Q: The target is the KOW domain-containing protein from Mixia osmundae: MGRVAASSSRTQRAAHFGAPSSERRERMAATLSKELRGQHSARSIPIRKDDEVLIVRGKNAGKEGKVIACYRKKYVIHIERIVREKVNGASVPIGIHPSNVVITKLKLDKDRTAILARKAAGKRAKAETMKVD

The starting nanobody, numbered sequentially, is: QVQLQESGGGLVQAGGSLRLSCAASGTISSITYMGWYRQAPGKERELVAGILDDDFTFYADSVKSRFTISRDNAKNTVYLQMNSLKPEDTAVYYCAAKKFSEDRTDYWGQGTQVTVSS

A: All structures and outcomes here come from comparing computed models, not from measurements.

Q: What does L52V+F56Q+F58Y do?

A: In the binder's CDR2, Leu52 grazes target Leu54 and Val102, Phe56 rests on target Val56, and Phe58 on target Val56 and Ala61. The mutant is predicted to impair binding severely. No reliable complex emerges, perhaps because this hydrophobic patch is less well covered.

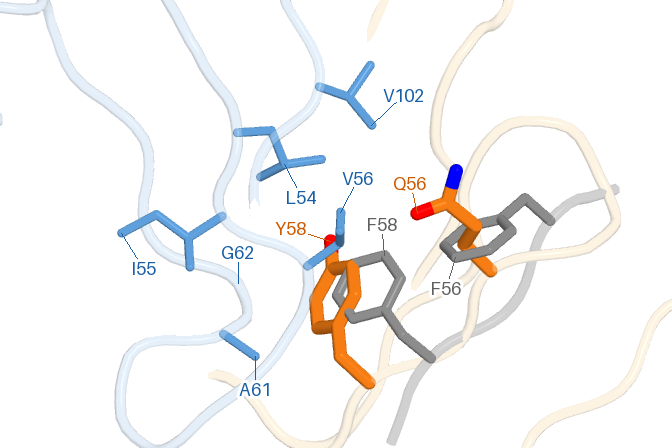
F58Y and F56Q near target Val56 and Ala61, with old side chains gray, new ones orange and target residues blue. These views use one predicted model apiece and draw its polar contacts as dashes; the discussion ignores those that don't recur across predictions.

Q: And I28T+S29F+T32H in CDR1?

A: Ile28 and Ser29 have no stable partner, while Thr32 brushes target Glu35. This set is computed to be favorable and becomes the parent. His32 hydrogen-bonds to Glu35, plausibly through its longer reach, though its contribution is not isolated. Elsewhere, binder Phe100 meets target Ser33, and binder Arg104 loses its salt bridge to target Glu64.

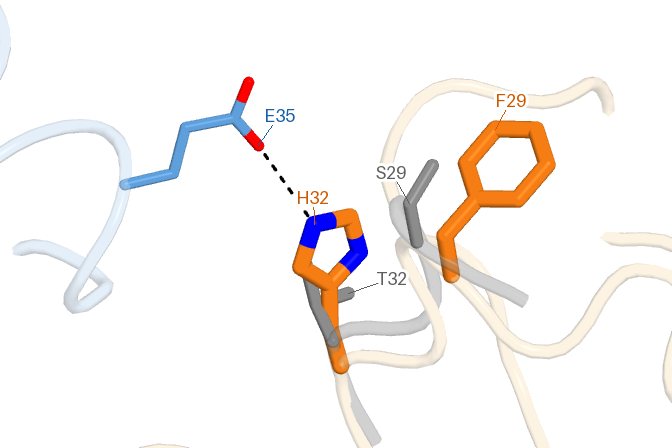
T32H and S29F with target Glu35.

Q: What about K98M in CDR3?

A: Lys98 lies against target Glu64 and forms a salt bridge with it. Predicted binding is about unchanged, so the parent stays. Methionine keeps the packing and binder Arg104 regains its bridge to Glu64, which may compensate.

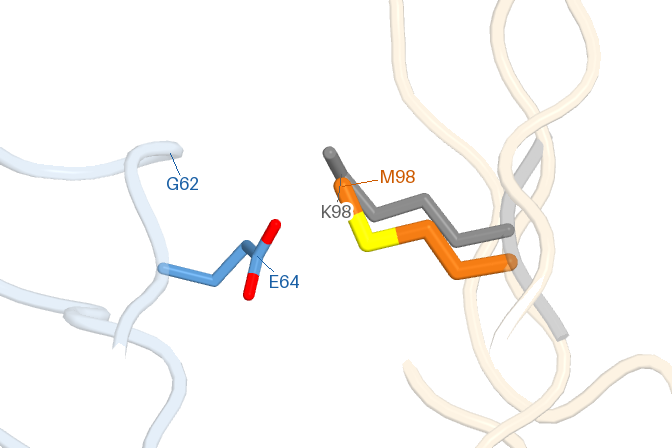
K98M beside target Gly62 and Glu64.

Q: How does S101R+T105G+D106F fare?

A: In CDR3, Ser101 skims target Lys105, Thr105 has no lasting contact, and Asp106 sits near the likewise negative target Glu64. The mutant is predicted to improve binding and is carried forward. Arg101 forms a salt bridge with target Glu35, while Glu64 gains a backbone hydrogen bond from Gly105 and packing from Phe106. Together they probably suit these acidic residues better.

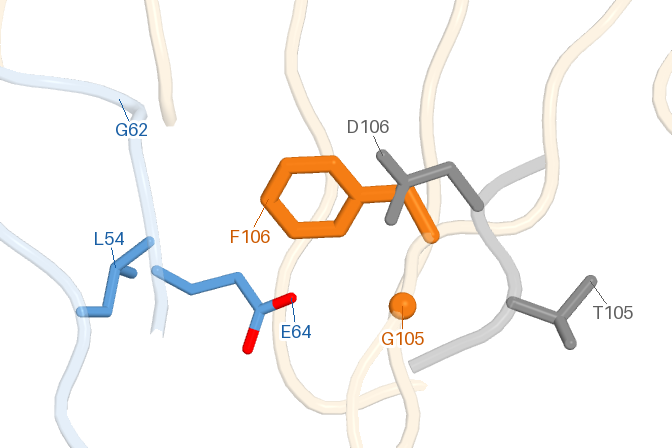
D106F and T105G near target Leu54, Gly62 and Glu64.

Q: What happens with T57A?

A: Thr57 in CDR2 makes no regular contact with the target. The replacement is computed to be unfavorable. Alanine makes none either, and binder Ser30 gains a hydrogen bond to target Glu35, so the contacts do not explain the loss.

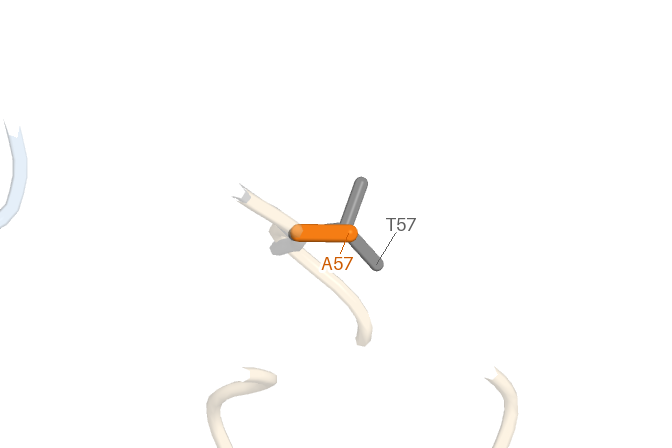
T57A, with no target residue near enough to draw.

Q: And L52F+F58D+F100V?

A: Leu52 lightly meets target Leu54 and Val102, Phe58 covers target Val56 and Ala61, and Phe100 lies on target Ser33 and Thr104. These replacements are predicted to impair binding greatly, leaving no dependable pose. A charge on the hydrophobic patch is one possible cause.

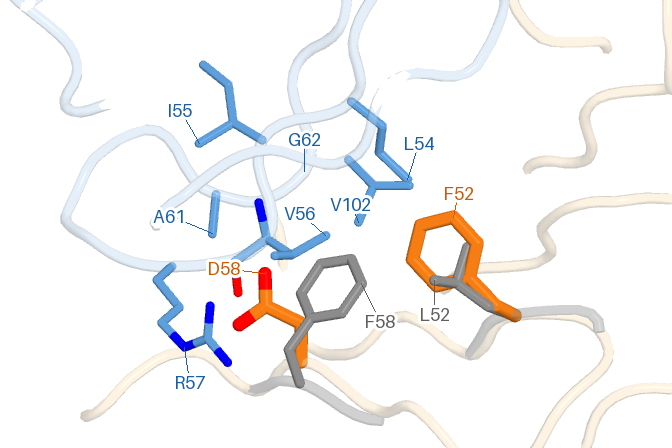
F58D and L52F laid onto the parent's pose, near target Leu54, Val56 and Ala61.

Q: What comes of H32K+L52M+R101H?

A: His32 and Arg101 both engage target Glu35, and Leu52 grazes target Leu54 and Val102. The combination is computed to be unfavorable. Lys32 only rests against Glu35, and Met52 against Leu54, while His101 touches target Leu36 and hydrogen-bonds to Glu35 and the target Thr104 backbone. These gains may not repay the original hydrogen bond and salt bridge.

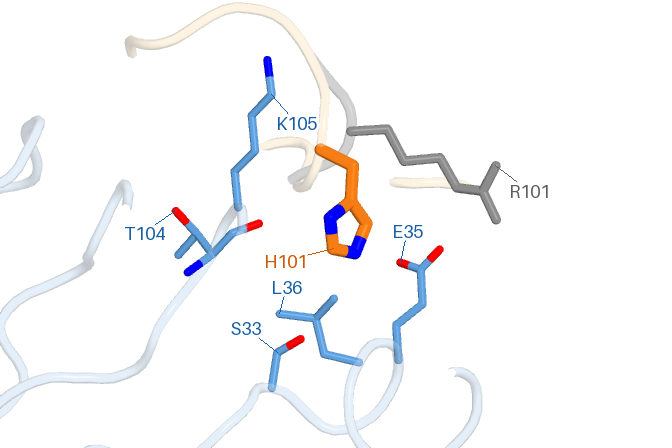
R101H among target Glu35, Leu36 and Thr104.

Q: How about S30R+F56Y+T57A?

A: Of these, only Phe56 has a steady partner, target Val56. The mutant is predicted to impair binding. Tyr56 keeps that contact and hydrogen-bonds to target Arg57, but Arg30 approaches the positive target Lys34. Repulsion could contribute, as could T57A, already unfavorable alone.

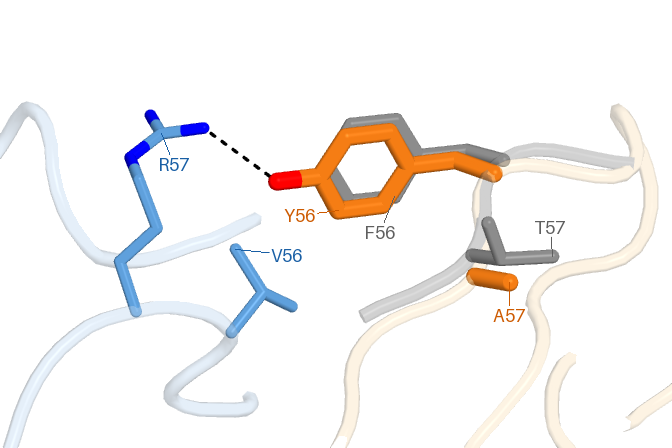
F56Y and T57A with target Val56 and Arg57.

Q: What does Y33R+F58L+F100L do?

A: Tyr33 in CDR1 sits on target Leu54, Phe58 on target Val56 and Ala61, and Phe100 on target Ser33 and Thr104. Replacing all three is computed to be highly unfavorable. No convincing complex forms, probably because so much aromatic packing disappears.

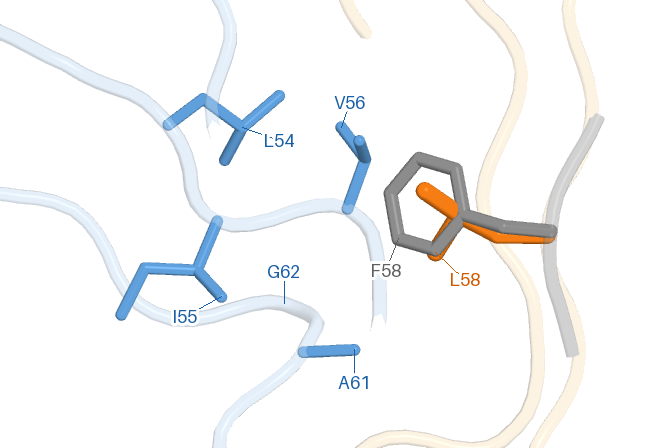
F58L laid onto the parent's pose, near target Val56 and Ala61.

Q: And H32G+F56P+R101S?

A: His32 and Arg101 hold target Glu35, and Phe56 touches target Val56. The result is computed to be roughly neutral, and the parent is kept. Gly32 and Pro56 lose contact, and Ser101 only skims target Glu35 and Lys105. Binder Gly105 loses its bond to target Glu64, and binder Arg104 leaves both an attractive target Glu80 and a repulsive target Arg81. The lost contacts seem dispensable, unless opposing effects cancel.

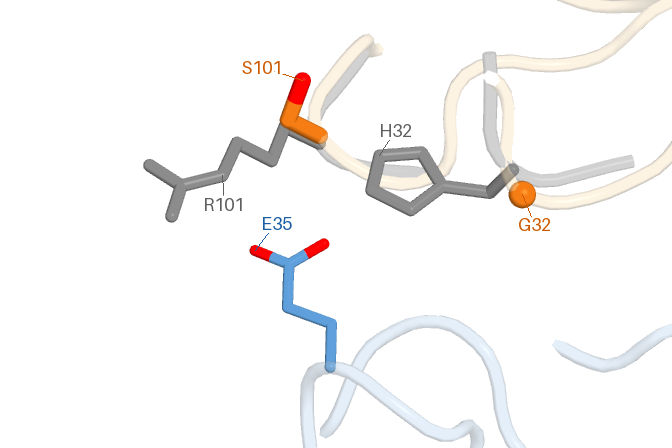
R101S and H32G with target Glu35.

Q: What about D55G?

A: Asp55 in CDR2 has no consistent target partner. Its replacement is predicted to impair binding. Glycine has none either, so contacts offer no explanation, although a more flexible loop might.

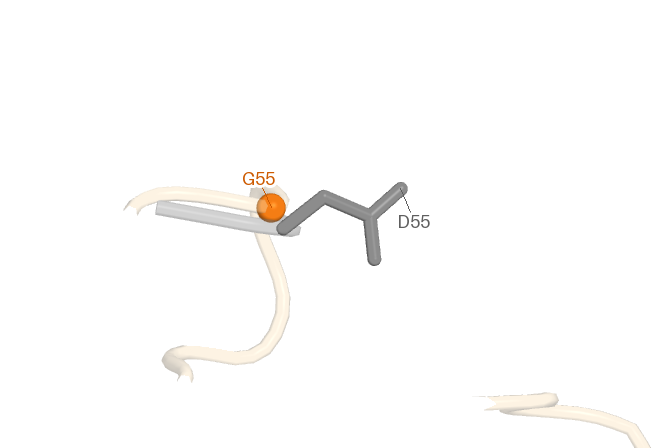
D55G, with no target residue within drawing range.

Q: How does F58L fare alone?

A: Phe58 covers target Val56 and Ala61. Leucine there is computed to be strongly unfavorable, with no trustworthy pose. Hydrophobicity alone appears insufficient, and the broad, flat ring probably supplies the fit. Changing this residue could also account for the earlier losses involving it.

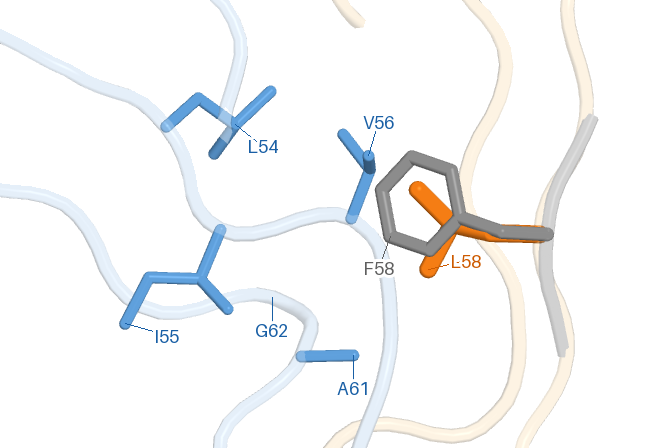
F58L overlaid on the parent's pose, beside target Val56, Ala61 and Gly62.

Q: And Y33F+D103E+G105L?

A: Tyr33 rests on target Leu54, Asp103 pairs with target Lys105, and the Gly105 backbone bonds to target Glu64. The mutant is predicted to impair binding sharply and has no reliable placement. The missing hydroxyl, longer acid or reduced backbone freedom could each be responsible.

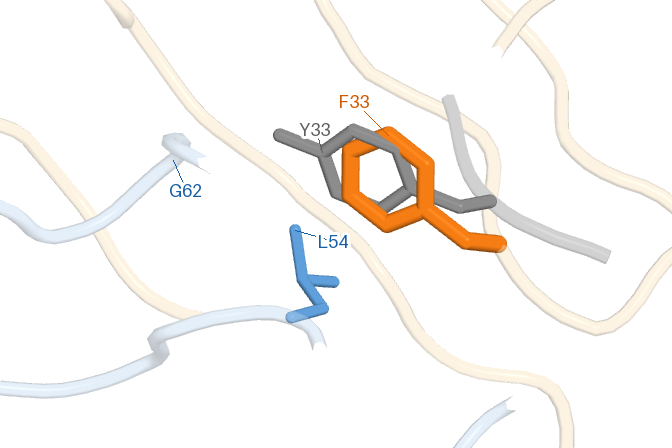
Y33F near target Leu54 and Gly62.

Q: What happens with D53K+F100Y+R104Y?

A: Asp53 touches target Lys34, and Phe100 target Ser33 and Thr104. Arg104 lies along target Glu52 and Lys66, pairing with target Glu80 near Arg81. This set is computed to be very unfavorable, and the pose shifts. Lys53 and Tyr100 lose contact, Tyr104 hydrogen-bonds to target Arg81, and binder Tyr33 and Tyr37 leave target Leu54 and Gly62. New contacts elsewhere do not compensate. Placing lysine beside target Lys34 may help displace the binder.

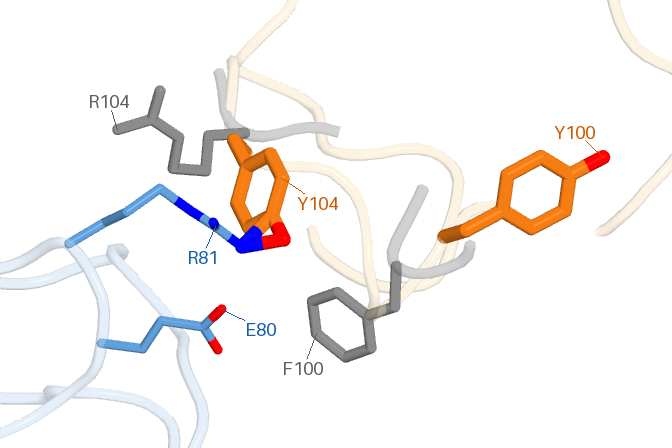
R104Y and F100Y with target Glu80 and Arg81, the parent laid onto the new pose.

Q: What about K99N?

A: Lys99 in CDR3 has no stable target contact. Asparagine is predicted to improve binding, and this mutant becomes the parent. Asn99 has no partner either, but binder Glu102 gains a backbone hydrogen bond to target Lys105. Binder Arg104 leaves target Glu80 and Arg81, and binder Gly105 releases target Glu64. The benefit may be indirect, through a resettled loop.

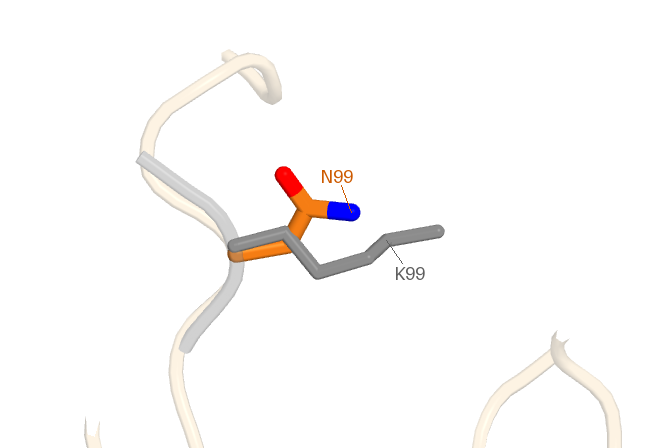
K99N, with no target residue close enough to show.

Q: How does L52Y+R101F+F106W do?

A: Leu52 brushes target Leu54 and Val102, Arg101 pairs with target Glu35, and Phe106 leans on target Glu64. The mutant is computed to be deeply unfavorable, without a credible pose. Crowding by the larger rings seems plausible, since an earlier mutant tolerates losing the Arg101 salt bridge.

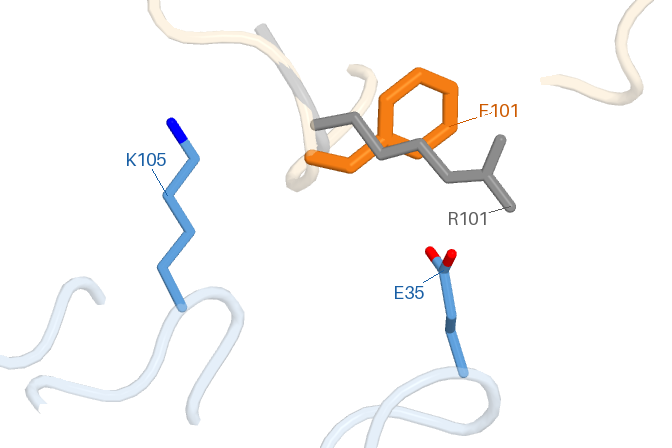
R101F laid onto the parent's pose, with target Glu35 and Lys105.

Q: And Y33N?

A: Tyr33 lies against target Leu54. The replacement is predicted to impair binding severely. The nanobody docks differently, with Asn33 on target Met130, suggesting that a small polar side chain cannot anchor it at Leu54.

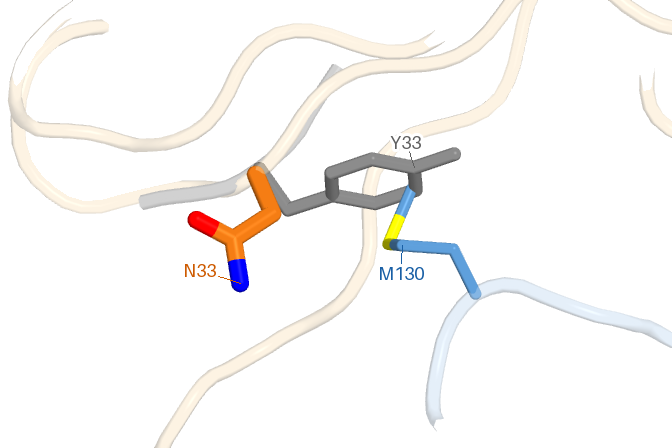
Y33N with target Met130, the parent laid onto the new pose.

Q: What does Y33R+D54I+F100W do?

A: Tyr33 covers target Leu54, Asp54 touches target Lys34 and pairs with target Arg37, and Phe100 meets target Ser33 and Thr104. The combination is computed to be strongly unfavorable, and no dependable complex appears. Losing Tyr33 may suffice, though the lost salt bridge and bulkier tryptophan could add to it.

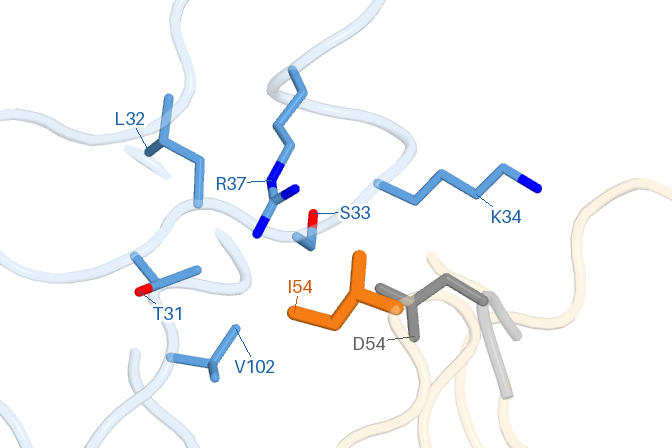
D54I near target Lys34 and Arg37.

Q: Which design is best overall?

A: The one carrying I28T+S29F+T32H+K99N+S101R+T105G+D106F, which together are predicted to improve binding greatly over the start, with a confidently modelled interface: QVQLQESGGGLVQAGGSLRLSCAASGTTFSIHYMGWYRQAPGKERELVAGILDDDFTFYADSVKSRFTISRDNAKNTVYLQMNSLKPEDTAVYYCAAKNFREDRGFYWGQGTQVTVSS

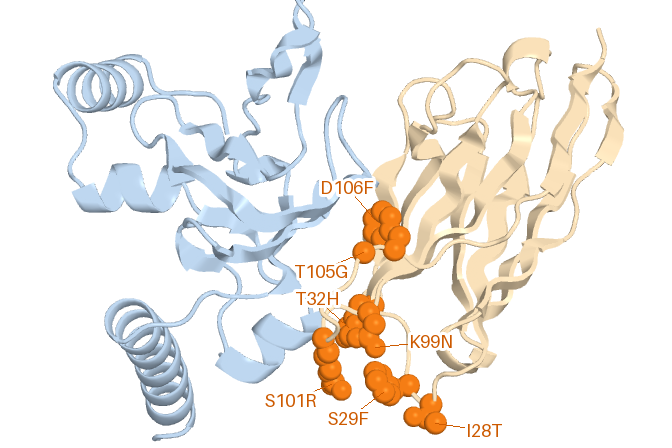
The final complex, with the target pale blue, the binder pale orange and the changed side chains as orange spheres.

Q: What does this target want from a binder?

A: The predictions favor aromatic rings on its hydrophobic patch, most clearly binder Tyr33 on target Leu54 and binder Phe58 on target Val56 and Ala61. Framework Tyr37 and Leu47 sit alongside, at target Gly62.

Around that core they favor complementary charge: binder Asp53 and Asp54 near target Lys34, with Asp54 reaching target Arg37, and binder Asp103 at target Lys105. In CDR3, the preferred design keeps Phe100 and takes Asn99, Gly105 and an uncharged Phe106 beside target Glu64, though only Asn99 is tested alone. Binder His32 and Arg101 suit target Glu35 but appear replaceable, as does the charge of binder Lys98.

The predictions disfavor shrinking binder Tyr33 or Phe58, and also trimming binder Asp55 or Thr57, although neither of those steadily touches the target. With less certainty, they argue against positive side chains near target Lys34.